Student: A valine in the loop at the start of our target, a bacterial GAF domain-containing protein, has several binder side chains gathered around it.

The target sequence is MTETLVLPETSDRATRYHALIPQIQALLQDEDDLIASLANTAAGLFQGLNVLWAGFYLVKHGGLVLGPFQGPIACTRIKLGDGVCGQSWAQRKTIIVDDVDDFPGHIACSAASKSEIVVPIIKQNQVVGVLDIDSIQPKNFSDIDRVALEDLSRILSTKF

The starting minibinder is VTFADLDKMNSAQNMAFLKRMFARLAELRKMGGKAAKQTEELLTLISRAALLVQKHQKEERRARGRIPQ

A model of the two together, with the target as the first chain:
Amino acid sequence: MTETLVLPETSDRATRYHALIPQIQALLQDEDDLIASLANTAAGLFQGLNVLWAGFYLVKHGGLVLGPFQGPIACTRIKLGDGVCGQSWAQRKTIIVDDVDDFPGHIACSAASKSEIVVPIIKQNQVVGVLDIDSIQPKNFSDIDRVALEDLSRILSTKF
Amino acid sequence: VTFADLDKMNSAQNMAFLKRMFARLAELRKMGGKAAKQTEELLTLISRAALLVQKHQKEERRARGRIPQ
């Protein structure tokens, strides 16, 4: 028996999130382990958004350390303020990059990436990690993604 | 269709309902602003049905005593 996400084949991004986010929430219900929660969330986002890479970096010992993800091999360590992930951490804000080639200080962890969204996960007014999603399409992410993924990050913060 | 109606459906019924609502949404999108209220109501039903589909699959995994992933 195969357990899969049930998503529309052709639909706008907002509609896709209305189907996707509740399904991820159901996977997270009654799961108390952080790594299990992040791993299934990364898999859900990777499959559900059909992106190049979806995953997490976790704040450990003053740096970002690679957490659960789906996609190509990635950087394992990112410093505060470095790249999109490091800047999202430093600014405590979601950052949308329409074209990574135009982003100052971009770290090319995946050469195929063209656009990116990074969402900080905030617990008790501190960034505990970041959600990072990369696409081979330029301009793949918008305010629609920010709103939905910030809602998801709030759910995930309860797992830290 | 109400949340109570959705809550009574089994896994196969929820799956079929969700797929029908995707098709209905595509029809409403062609109508634009004329169907804004109907579209909002449908999205609420889609969200509820989507959650229930995964809850049924999760319960089925637990009943088998195994996690496939």

What surrounds that valine?

Tutor: Target V6 meets M15, L18 and F22 from the binder's second helix, while the third helix lies along target H18 to A26. These structures, like every effect on binding we discuss, are computed rather than measured.

Student: The first step is Q to L at position 69, a binder loop residue with no steady target contact. Should I expect it to leave binding intact, or change it?

Tutor: Leave it about intact, by prediction. Leucine finds no lasting contact either, so the starting design stays.

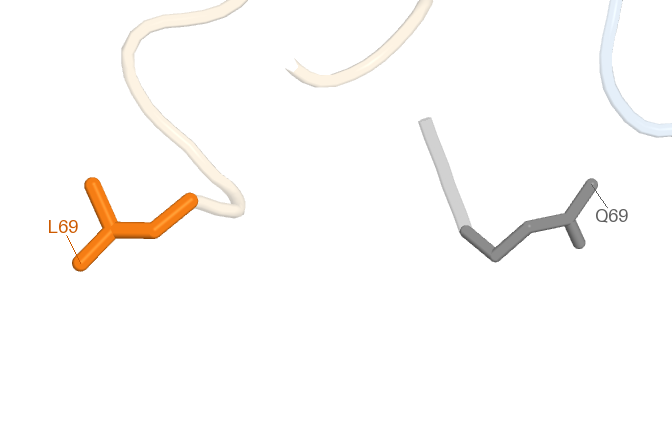
Q to L at position 69, old side chain gray and new orange, with target residues, blue elsewhere, too distant to draw. The close-ups each come from a single predicted structure, whose polar contacts are dashed; the text follows the consensus of the predictions, so the two can differ.

Student: Binder Q54, in the third helix, hydrogen-bonds to target Q23 and the T4 backbone. Does Q to E at position 54 render the binder less effective?

Tutor: Yes, it is predicted to be less effective, though its pose is uncertain. A charge may be unwelcome here, and we keep glutamine.

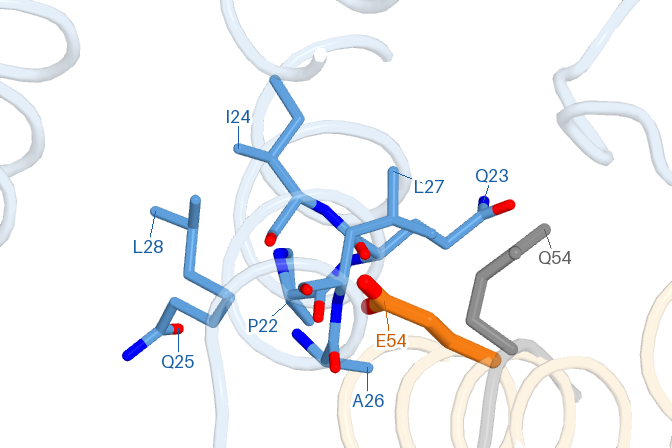
Q to E at position 54, overlaid on the earlier pose beside target P22 to L28.

Student: What's the effect of Q to I at position 54, replacing those same hydrogen-bonding groups?

Tutor: Strongly positive, in the model. Binder I54 rests against target E3, Q23, A26 and L27, while binder K19 gains target V6 and binder K58 gains target E3. Nonpolar packing apparently outweighs the lost bonds. This becomes the best design so far.

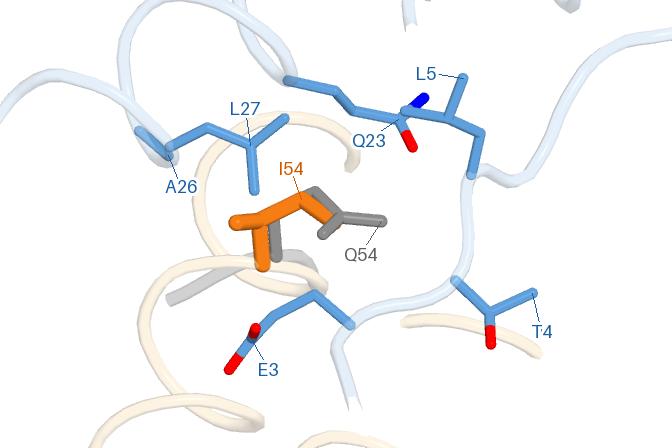
Q to I at position 54, with target E3, Q23, A26 and L27.

Student: Nearby, binder A50 touches target A19 and Q23, and binder L51 touches target P22. Should I expect A to S at position 50 with L to F at position 51 to change binding?

Tutor: Yes, for the better, as computed. Serine adds target P22, and phenylalanine spans target P22, Q25 and A26. Binder V53 and I54 also gain contacts, though K19 loses its own. The broader ring may help, but the substitutions come together, so neither gets sole credit. Both carry forward.

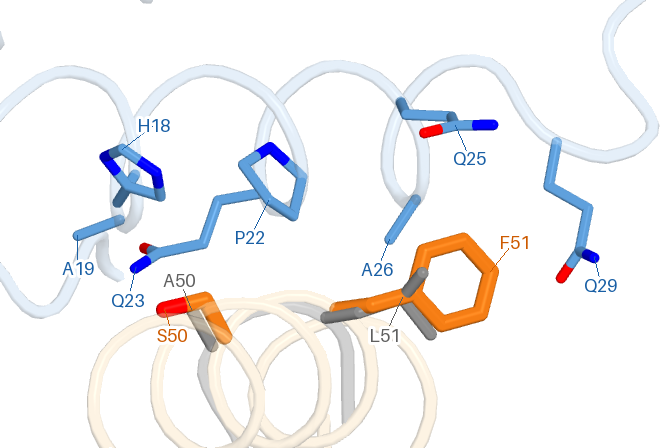
A to S at position 50 and L to F at position 51, with target A19, P22, Q23, Q25 and A26.

Student: Further along, binder R61 forms a salt bridge with target E3. Does R to N at position 61 make the binder less effective?

Tutor: No, predicted binding is about equal. Asparagine hydrogen-bonds to target E3 and touches M1, perhaps offsetting the lost bridge. Arginine stays.

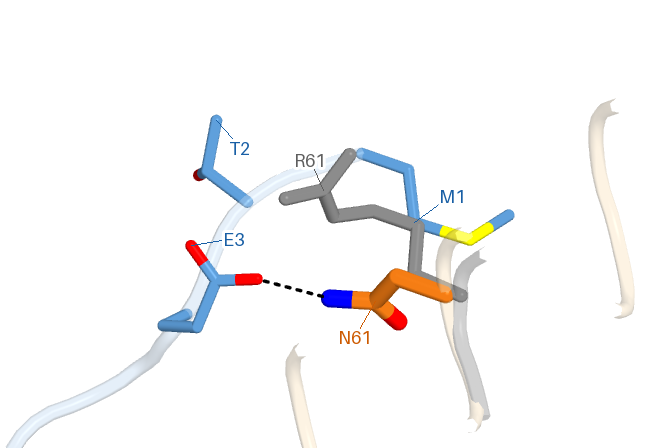
R to N at position 61, with target M1, T2 and E3.

Student: Binder F22 nestles against target V6, L7, P8 and A19. What's the effect of F to Y at position 22?

Tutor: Neutral, by prediction. Tyrosine keeps those contacts and hydrogen-bonds to the target V6 backbone, which may only repay the cost of taking its hydroxyl out of water. We keep phenylalanine.

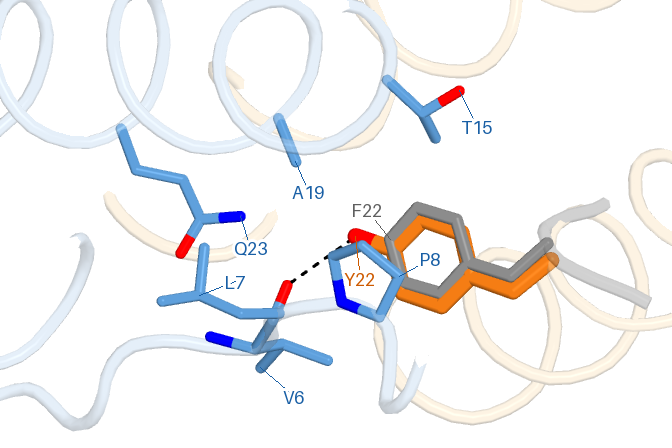
F to Y at position 22, with target V6, L7, P8 and A19.

Student: Binder K19, in the second helix, now lacks a steady partner. Should I expect K to N at position 19 to leave binding intact?

Tutor: Yes, roughly intact in the model. Asparagine only grazes target V6, probably too lightly to matter, and is not adopted.

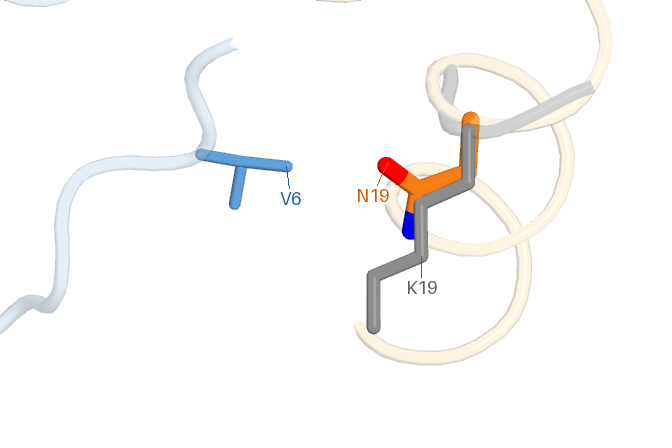
K to N at position 19, with target V6.

Student: Binder F51 covers target P22, Q25 and A26. Does F to R at position 51 render the binder less effective?

Tutor: Yes, predicted binding weakens. Arginine retains only target P22, and binder I54 loses target L5. A flexible, charged chain seems a poorer cover for this patch than a ring.

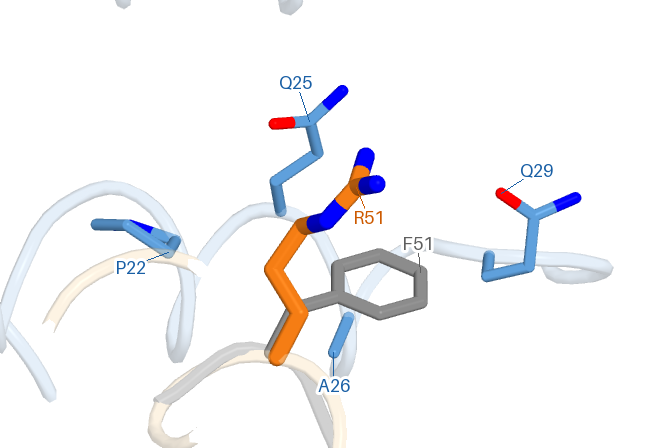
F to R at position 51, with target P22, Q25, A26 and Q29.

Student: Binder L18 leans on target V6. What's the effect of L to P at position 18?

Tutor: Strongly negative, as computed. Proline hardly reaches the valine, and binder S50 and V53 lose target P22 and Q23, respectively. Lacking a backbone amide hydrogen, proline probably distorts the second helix.

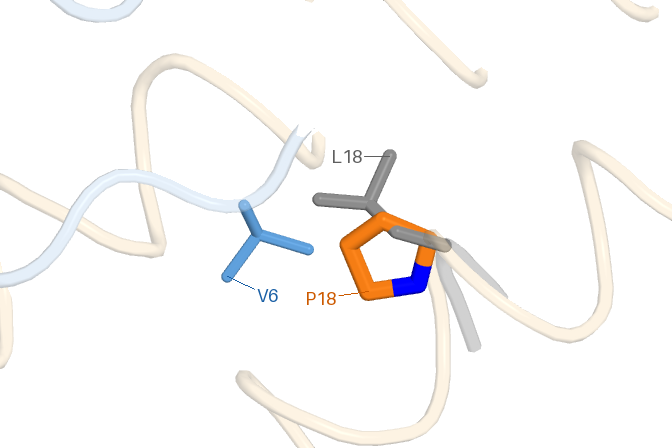
L to P at position 18, with target V6.

Student: The binder's F22 and F51 rings lie against the target's V6 loop and P22 helix. Should I expect F to V at position 22 with F to L at position 51 to change binding?

Tutor: Yes, much for the worse, by prediction. Valine keeps the ring's partners, but the binder shifts, leucine meets target A26 and Q29, and binder S47 and S50 lose contacts, despite gains elsewhere. Smaller side chains may seat the helices poorly, though this step cannot apportion the blame.

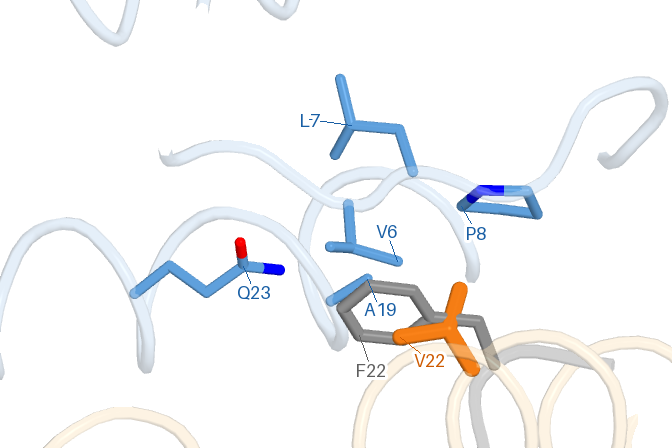
F to V at position 22, the old binder overlaid on the new pose, with target V6, L7, P8 and A19.

Student: Binder F51 and I54 share target A26, and the isoleucine also reaches target E3, L5, Q23 and L27. Does F to I at position 51 with I to K at position 54 make the binder less effective?

Tutor: Yes, far less in the model, with no reliable pose to interpret. A charge among nonpolar neighbors could be costly, as suspected for glutamate at 54, but either substitution may contribute.

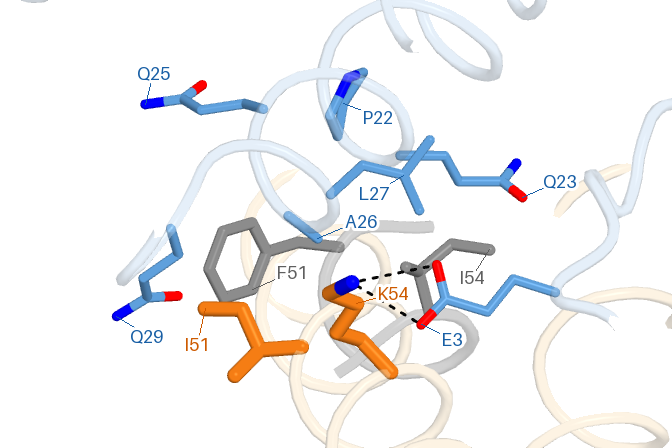
F to I at position 51 and I to K at position 54, with target E3, P22, Q23, A26 and L27.

Student: Back at the binder ring between target V6, L7, P8 and A19, what's the effect of F to S at position 22?

Tutor: Negative, by prediction. Serine touches only target P8, and binder S50 and V53 lose some packing. It seems too small and polar to fill the space.

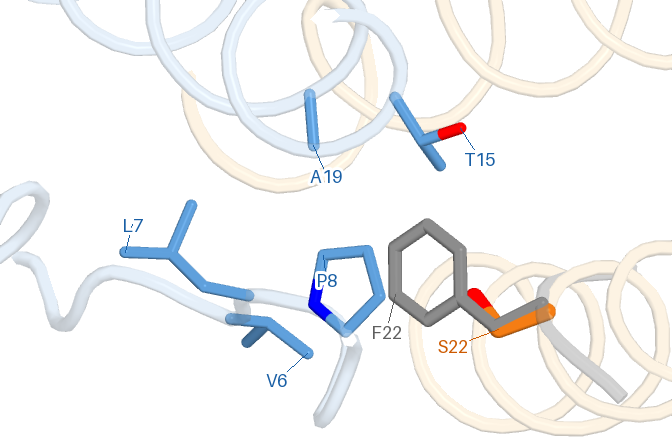
F to S at position 22, with target V6, L7, P8 and A19.

Student: Binder S50 sits against target A19, P22 and Q23. Should I expect S to Y at position 50 to leave binding intact, or change it?

Tutor: Change it, with a large predicted loss. Tyrosine reaches target V6, while binder L18 and F22 lose that valine and F22 also loses target L7. Its bulk probably crowds them out.

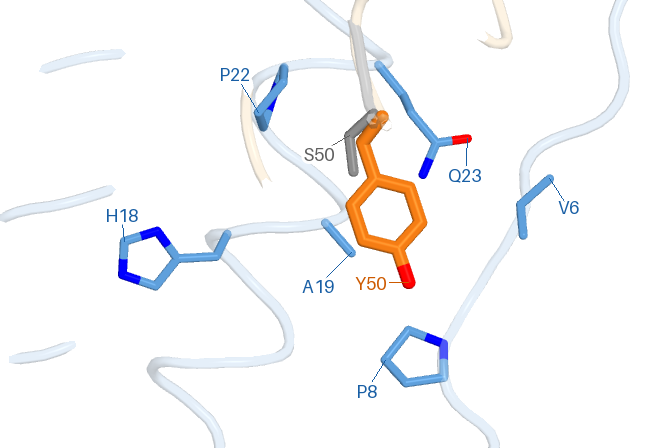
S to Y at position 50, with target V6, A19, P22 and Q23.

Student: Binder L25, in the second helix, touches target T15. Does L to V at position 25 render the binder less effective?

Tutor: No, more effective, as computed. Valine still meets target T15, and binder L43 gains contact with it too. The shorter side chain may allow a closer fit. This becomes the best design so far.

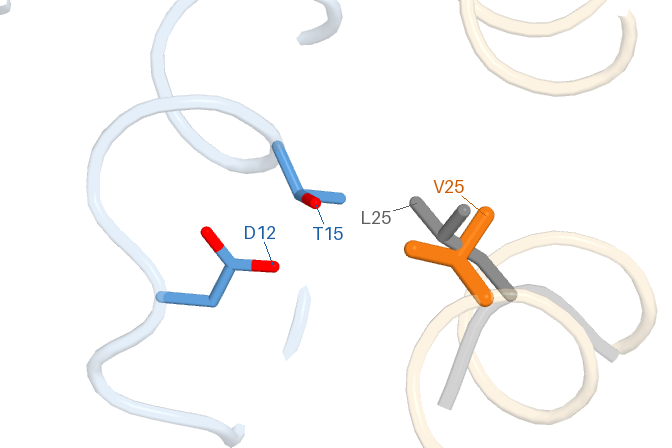
L to V at position 25, with target D12 and T15.

Student: Binder S50 now also hydrogen-bonds to target Q23, while binder Q69 remains free. What's the effect of S to T at position 50 with Q to E at position 69?

Tutor: Strongly negative, in the model. Threonine bonds to the target A19 backbone instead and loses P22, while binder F22, V25 and I46 shed contacts. Glutamate finds no steady partner, so I suspect threonine's extra methyl, although this step doesn't isolate it.

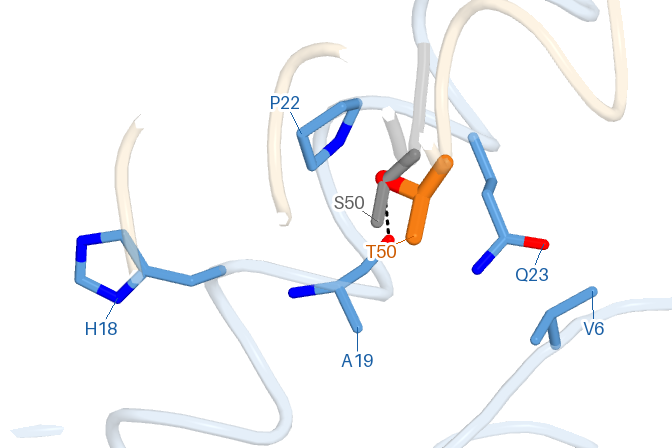
S to T at position 50, with target A19, P22 and Q23.

Student: Binder V53, in the third helix, touches target V6 and Q23. Should I expect V to F at position 53 to change binding?

Tutor: No, predicted binding stays about the same. The ring trades target Q23 for L5, binder K19 regains target V6, and binder S50 loses its hydrogen bond. These changes may cancel, and valine stays.

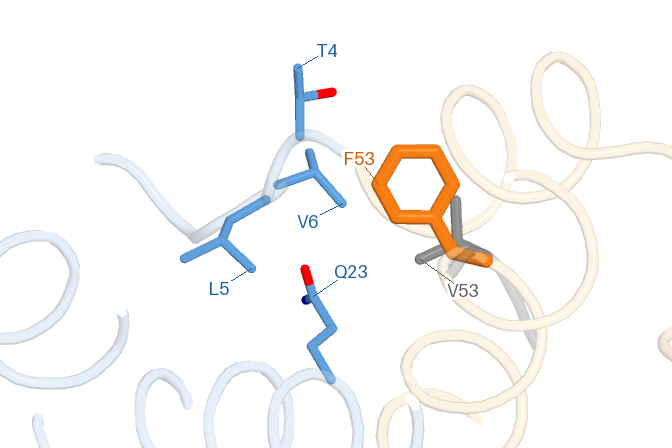
V to F at position 53, with target T4, L5, V6 and Q23.

Student: Which design is best overall?

Tutor: The one carrying V25, S50, F51 and I54, with a confidently modelled interface and far better predicted binding than the start.

Its sequence is VTFADLDKMNSAQNMAFLKRMFARVAELRKMGGKAAKQTEELLTLISRASFLVIKHQKEERRARGRIPQ

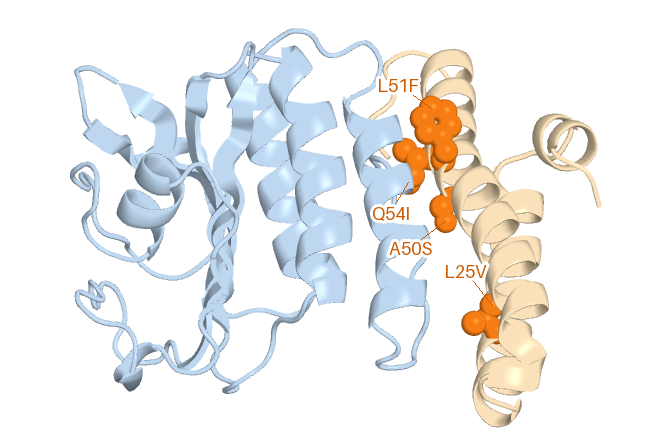
The final complex, target pale blue and binder pale orange, with side chains that differ from the start as orange spheres.

Student: What does this target want from a binder?

Tutor: The predictions favor close, largely nonpolar packing. On the binder's second helix, that means leucine at 18 and an aromatic ring at 22 around target V6, with a compact valine at 25 against target T15. On the third, they favor a small residue at 50, phenylalanine at 51 and isoleucine at 54, covering target A19 to L27. At the edges, binder R29 and R61 pair with target D12 and E3, though asparagine also serves at 61. The predictions argue against proline at 18, a small side chain at 22, bulk at 50, and charge at 51 or 54.